Student: A phenylalanine on one of the target's strands meets a pair of the binder's isoleucines. The target is a SnoaL-like domain-containing protein from Actinomycetes, and the binder is a nanobody, numbered sequentially along its chain.

Target: MSEEIDLPAVLSELLFGDESTEPLETTLDRLITPTFVQRINGAVYDRVAYIPHVREMRQLVVGGGELTVLEQFSAGSTIAGRYLFRMVPAQGPGMTFESHLFARVEAGRIDRLVEVARQTEDGDFLSAS

Starting nanobody: DVQLVESGGGLVQPGGSLRLSCAASGDTSGIYAMGWYRQAPGKQRELVATIIGGVITNYADSVKGRFTISRDNAKNTVYLQMNSLRPEDTAVYYCNAKKTVNKKGDEDYWGQGTLVTVSS

Here is the predicted structure of the unmutated complex.
């Protein structure tokens, strides 16, 4: 039996979770493998480096967060998709990011993420007109 | 509190290059974005480049392809590599950091600025 994951739900739990509810290391033990590696826009995070990276990303969503699936495909242990993330800091305008990623799943957990992400021009509250 | 210190400004000829640095110190937890703004005399401060979460970059149209923002995760230092400089890039360049202060607000922090002059 293949082990399927709900990748949007996993990504939402990683990015939009709250450490007062569950410690991040406990969340990661359930969702990613011990050999996990993320590559995003050329930066590489192994499991140890991923912890402070996720904490930093969670600060972008203190005012709210939403994930929209644009496209998603699965083949074997690989899930590929295109997503919009709406991220709202505590005060100020929200930001929208488009992410294109490939996830490799191992035994019900993510073992590898390879992604390219950018802030969209339509949602870029930091751009000059 | 966060303190931002810029360095690397100076006088350069058109077509030249400069590399600006901004070191963040103090209570840097909660910083989610850093960036560079510039202000020429008589003009409003304008966005040049931002880096969000250390990985997502954005640029003003006027600098795309010429400027590159990056961050050294080990030091909370952000850099602006400026290539193919033009006289219209002359300005005081300011480092900015955006910090989430719990669920009640965000704060902006600014450096004192570093002057970049592009002149033949």
């Amino acid at each position: 039996m293949s082990e399927e994951i709900d990748l949007p739900a996993v990504l939402s739990e990683l990015l939009f979770g709250d450490e007062s509810t569950e410690p991040l290391e406990t969340t990661l033990d359930r969702l990613i493998t011990p050999t996990f590696v993320q590559r995003i826009n050329g930066a590489v995070y192994d499991r140890v480096a991923y912890i402070p990276h996720v904490r930093e990303m969670r600060q972008l969503v203190v005012g709210g967060g939403e994930l929209t699936v644009l496209e998603q495909f699965s083949a074997g242990s690989t899930i590929a998709g295109r997503y919009l993330f709406r991220m709202v800091p505590a005060q100020g305008p929200g930001m929208t990011f488009e992410s294109h990623l490939f996830a490799r799943v191992e035994a019900g957990r993510i073992d590898r993420l390879v992604e390219v992400a950018r802030q969209t021009e339509d949602g870029d509250f930091l751009s000059a007109s | 509190d966060v303190q931002l210190v810029e360095s690397g400004g100076g006088l350069v000829q058109p077509g030249g290059s400069l590399r600006l640095s901004c070191a963040a110190s103090g209570d840097t937890s909660g910083i989610y974005a850093m960036g560079w703004y510039r202000q020429a005399p008589g003009k409003q401060r304008e966005l040049v480049a931002t880096i969000i979460g250390g990985v997502i970059t954005n640029y003003a149209d006027s600098v795309k392809g010429r400027f590159t923002i990056s961050r050294d995760n080990a030091k909370n230092t952000v850099y602006l590599q400026m290539n193919s400089l033009r006289p219209e890039d002359t300005a005081v360049y300011y480092c900015n950091a955006k910090k989430t202060v719990n669920k009640k607000g965000d704060e902006d922090y600014w450096g004192q600025g570093t002057l970049v002059t592009v002149s033949s």

How do they fit together?

Tutor: That phenylalanine is Phe97, and the isoleucines are Ile52 and Ile56 in the nanobody's CDR2. CDR1 rests against the target's Leu60, while CDR3 reaches the loop around its Ala90. Every structure and change in binding here is computed, not measured.

Student: Does I56L compromise binding?

Tutor: Yes, severely, in the prediction. Ile56 lies against the target's Phe97, Arg118 and Gln119, but the leucine variant cannot be placed reliably. Leucine is equally hydrophobic and branches farther out, so shape probably matters.

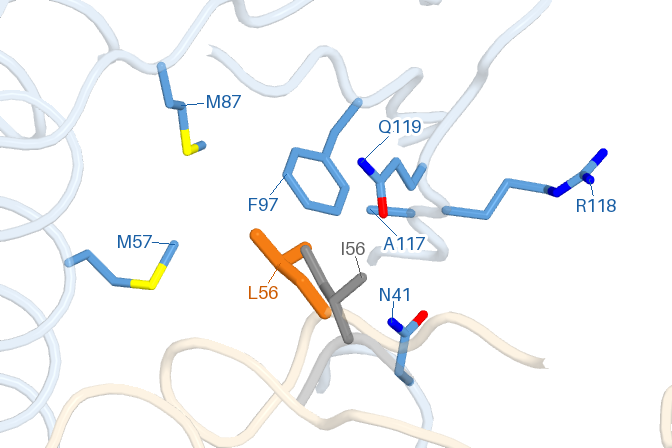
I56L near the target's Phe97, Arg118 and Gln119, with the old side chain gray, the new one orange and target residues blue. These views use one predicted model apiece and draw its polar contacts as dashes; only those that persist from model to model count as bonds in the text.

Student: Is Y32M, in CDR1, a stronger binder or a weaker one?

Tutor: A much weaker one, as modelled. Tyr32 rests on the target's Leu60 and Pro89; with methionine, the pose is uncertain. A flexible chain may be a poor substitute for a flat ring.

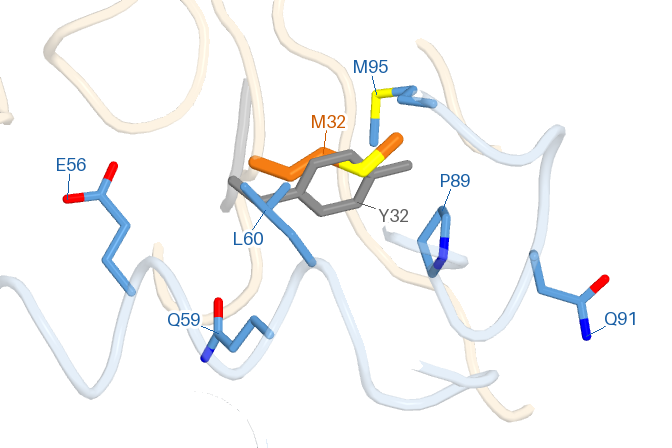
Y32M near the target's Leu60 and Pro89.

Student: How does G53F, in CDR2, alter recognition?

Tutor: Predicted recognition worsens. Gly53 grazes the target's Tyr45, His53, Glu56 and Met57. The variant has no dependable pose, perhaps because a ring disturbs this close approach.

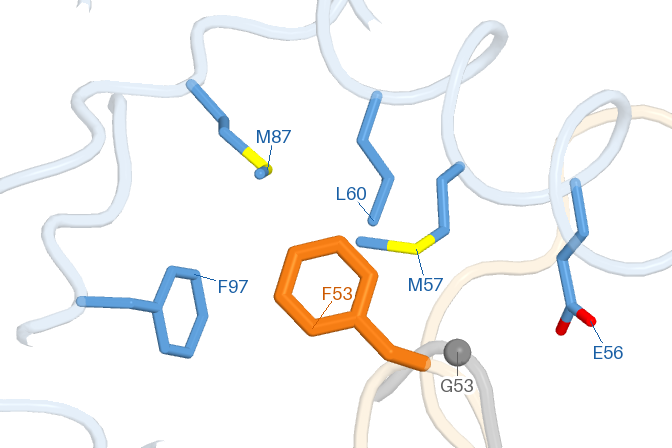
G53F near the target's Glu56, Met57 and Phe97.

Student: Does I56W weaken binding?

Tutor: Yes, the predicted loss is large, and no clear pose emerges. Tryptophan, like leucine, seems unable to reproduce isoleucine's fit against the target's Phe97.

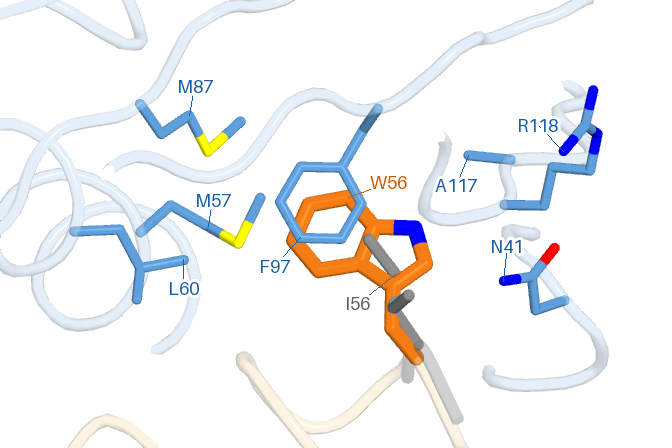
I56W near the target's Phe97, Ala117 and Arg118.

Student: Is D106T, in CDR3, stronger or weaker?

Tutor: Stronger, by prediction, so it becomes the current lead. Asp106 hydrogen-bonds to the backbone of the target's Ala90, whereas threonine only brushes Pro89, Ala90 and Gln91. Those contacts don't explain the gain, but the hydrogen bond appears dispensable.

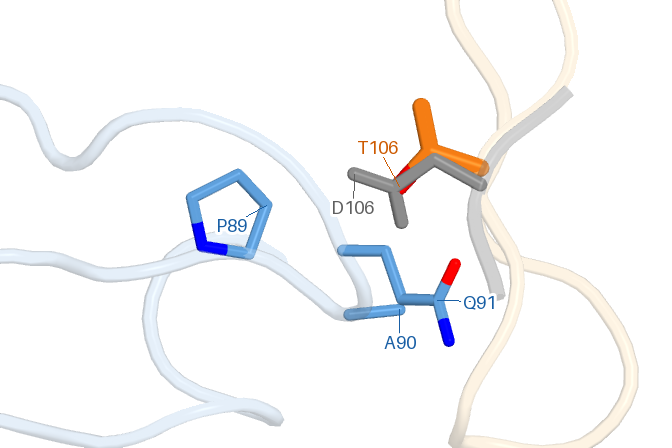
D106T beside the target's Pro89, Ala90 and Gln91.

Student: What does T100Y, also in CDR3, do to recognition?

Tutor: Modelled recognition worsens sharply. In the current lead, Thr100 sits lightly against the target's Gln59, Val62 and Ala90. Tyrosine leaves the pose unresolved and may be too bulky there.

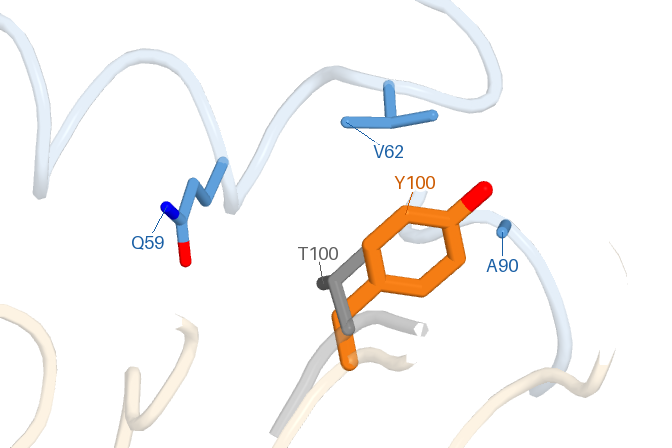
T100Y near the target's Gln59, Val62 and Ala90.

Student: Does G53F compromise binding now that Thr106 is present?

Tutor: Yes, predicted binding falls. Where glycine made only light contact, the ring nestles against the target's Glu56, Met57, Leu60, Met87 and Phe97. The binder's Tyr32 trades Pro89 for Met95, Thr100 gains Leu60 and Thr106 gains Pro89, but Ile52 loses Leu60. The ring may be displacing a better arrangement.

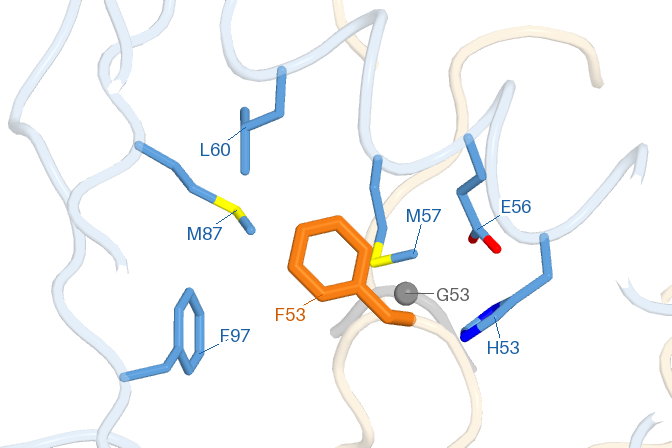
G53F among the target's Met57, Leu60, Met87 and Phe97.

Student: Is N102S, in CDR3, a stronger binder or a weaker one?

Tutor: A stronger one, as computed, and it becomes the current lead. Asn102 has no steady contact, while serine skims the target's Val62, Pro89 and Ala90. The binder's Lys103 also settles against Val62, so the smaller residue may help the loop seat itself.

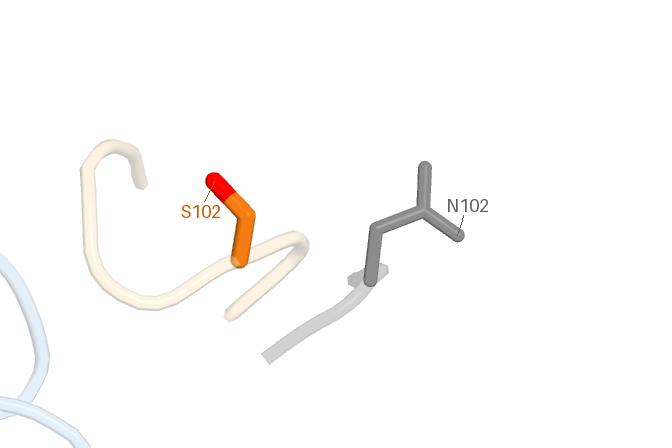
N102S, with no target residue close enough to draw.

Student: How does the next step, T100S, alter recognition?

Tutor: It worsens in the prediction. Thr100 now hydrogen-bonds to the backbone of the target's Gln59 and leans on Val62. Serine keeps the bond but loses Val62, suggesting that threonine's methyl group contributes.

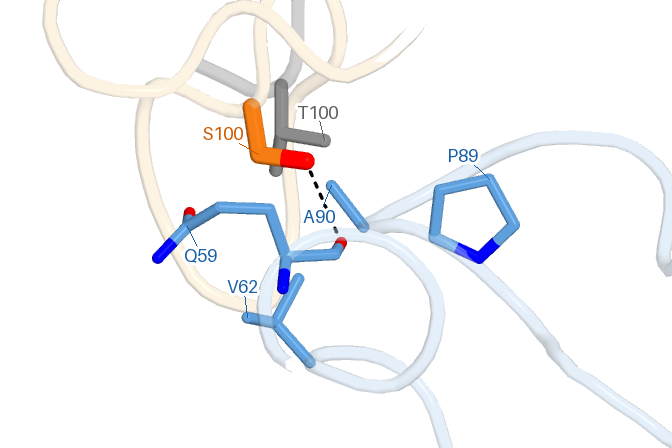
T100S beside the target's Gln59 and Val62.

Student: Do G30S and G105Y together compromise binding?

Tutor: No, predicted binding roughly matches the current lead, which stays. Before and after, position 30 in CDR1 only grazes the target's Gln59, and position 105 in CDR3 its Ala90. Neither new side chain finds a firm partner.

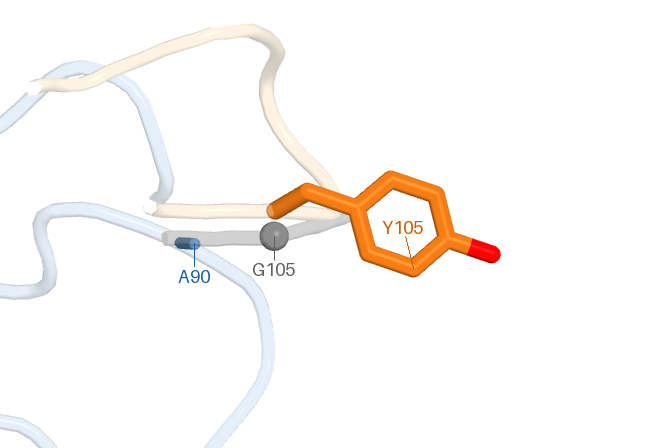
G105Y near the target's Ala90.

Student: Is S29A, in CDR1, stronger or weaker?

Tutor: Neither; it is expected to bind about equally and is not kept. Serine and alanine both lack steady target contact, so the hydroxyl probably matters little.

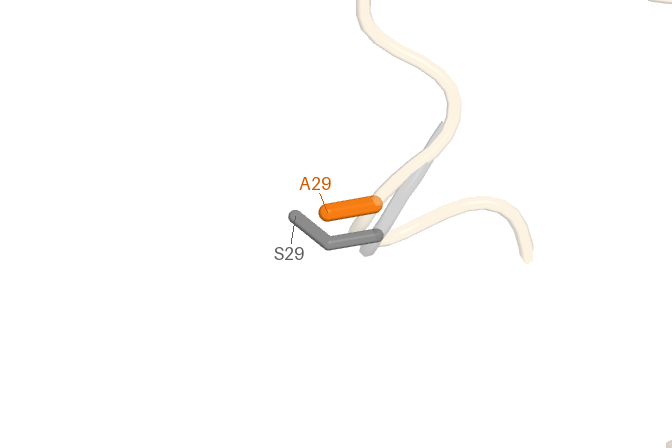
S29A, with no target residue within drawing range.

Student: How does G54I, in CDR2, affect recognition?

Tutor: Predicted recognition is far worse. Gly54 passes close to the target's Tyr45 and Glu56, and the variant finds no reliable placement. Isoleucine could crowd the target or restrict a bend that glycine allows.

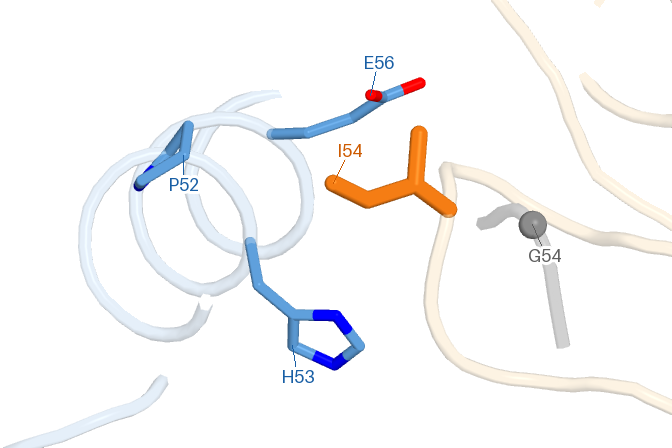
G54I near the target's Pro52, His53 and Glu56.

Student: Do N58T and T100Y together compromise binding?

Tutor: Yes, heavily, as modelled. Asn58 in CDR2 hydrogen-bonds to the target's Gln119, and Thr100 engages Gln59 and Val62; the variant's pose is uncertain. T100Y alone was already very unfavorable, so we cannot tell what N58T contributes.

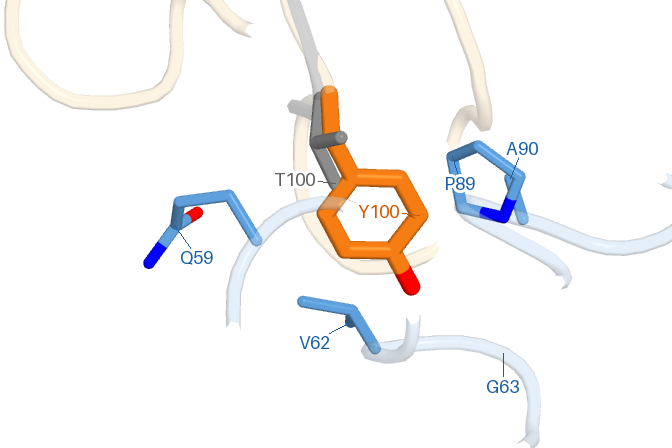
T100Y, laid onto the earlier design's pose, near the target's Gln59 and Val62.

Student: Is G53K stronger or weaker?

Tutor: Much weaker, by prediction, with no trustworthy pose. Gly53 lies near the target's His53, Glu56 and Met57. Lysine might in principle pair with that glutamate, but its length may be hard to accommodate.

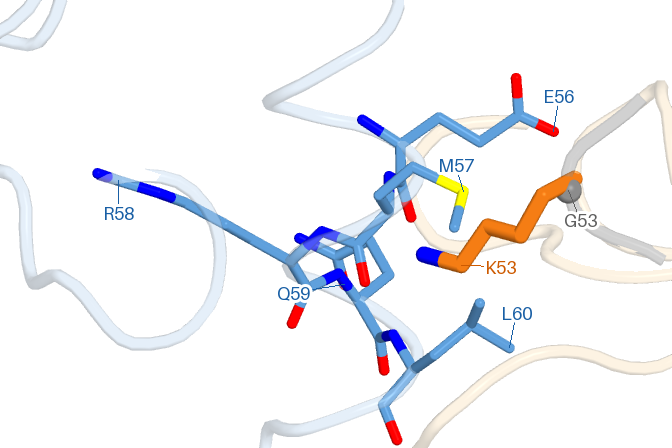
G53K, laid onto the earlier design's pose, near the target's Glu56 and Met57.

Student: How does G53F alter recognition with Ser102 also present?

Tutor: Computed recognition worsens greatly. The ring again replaces glycine's light touch with packing against the target's Glu56, Met57, Leu60, Met87 and Phe97. Leu60 again gains the binder's Thr100 and loses its Ile52. Extra contact need not mean a better fit.

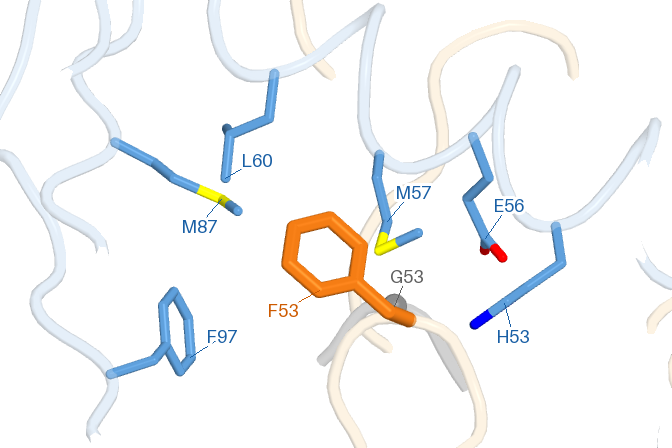
G53F among the target's Glu56, Met57, Leu60 and Phe97.

Student: Do K104D and G105D, in CDR3, compromise binding?

Tutor: No, they are a predicted improvement, and both enter the current lead. Position 104 still brushes the target's Ala90 and Gln91, and position 105 adds a faint touch of Gln91 to that of Ala90. The binder's Thr106 now rests firmly against both, while Lys103 leaves Val62. The added negative charge may reposition the loop, but neither mutation can be credited alone.

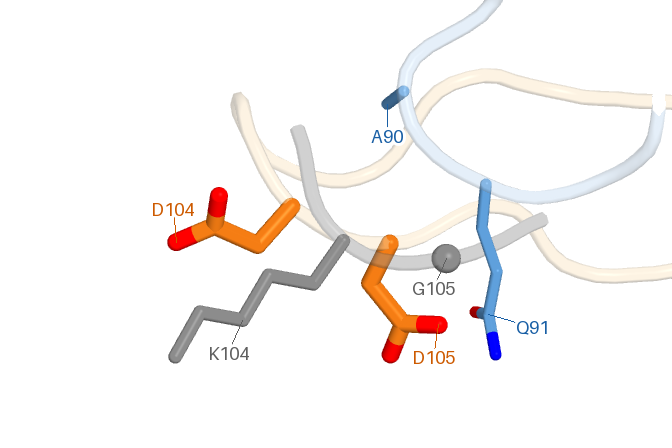
K104D and G105D near the target's Ala90 and Gln91.

Student: Is N58R stronger or weaker?

Tutor: Weaker, in the model. Arginine lies against the target's Gln119 but loses asparagine's hydrogen bond to it. The shorter amide probably has the better reach and geometry.

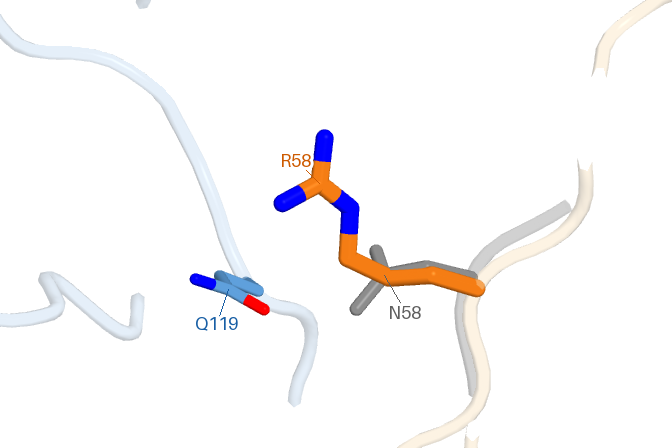
N58R beside the target's Gln119.

Student: How do G53R and T100Q together alter recognition?

Tutor: Predicted recognition deteriorates badly. In the current lead, Gly53 skims the target's Tyr45, His53, Glu56 and Met57, and Thr100 its Gln59, Val62 and Ala90. The variant cannot be placed confidently. Both mutations add bulk, and their effects cannot be separated.

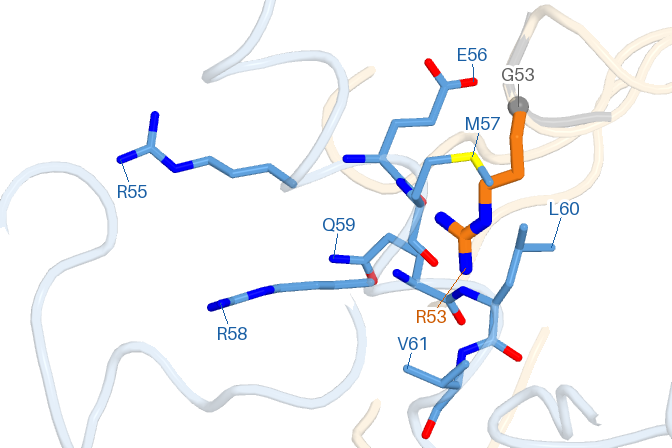
G53R, laid onto the earlier design's pose, near the target's Glu56, Met57 and Leu60.

Student: Which design is best overall?

Tutor: The one carrying D106T, N102S, K104D and G105D, all in CDR3. It is predicted to bind far better than the start, with moderate confidence in its interface.

Its sequence is: DVQLVESGGGLVQPGGSLRLSCAASGDTSGIYAMGWYRQAPGKQRELVATIIGGVITNYADSVKGRFTISRDNAKNTVYLQMNSLRPEDTAVYYCNAKKTVSKDDTEDYWGQGTLVTVSS

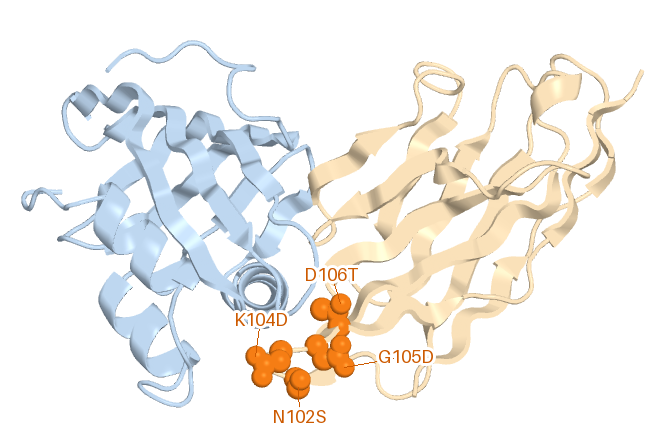
The final complex, with the target pale blue, the binder pale orange and the side chains that differ from the start as orange spheres.

Student: So what does this target want from a binder?

Tutor: The predictions favor a closely fitted, hydrophobic CDR2: Ile52 against the target's Leu60 and Phe97, and Ile56 against Phe97 and the strand from Ala117 to Gln119. The binder's Val55, never varied, covers the target's Ile40, Tyr45 and His53 and makes a backbone hydrogen bond with Asn41.

Around that core, they favor the binder's aromatic Tyr32 over Gln59 and Leu60, and its Asn58 amide bonded to Gln119. Framework Arg71 forms a salt bridge with the target's Glu56 and Asn73 meets Tyr45, though neither was varied. In CDR3, they favor threonine at 100, serine at 102, the aspartate pair at 104 and 105, and threonine at 106 against the target's Ala90 and Gln91.

They disfavor bulky replacements for the binder's Gly53 and Gly54, reshaping Ile56, methionine at 32, arginine at 58, and either shrinking or enlarging Thr100.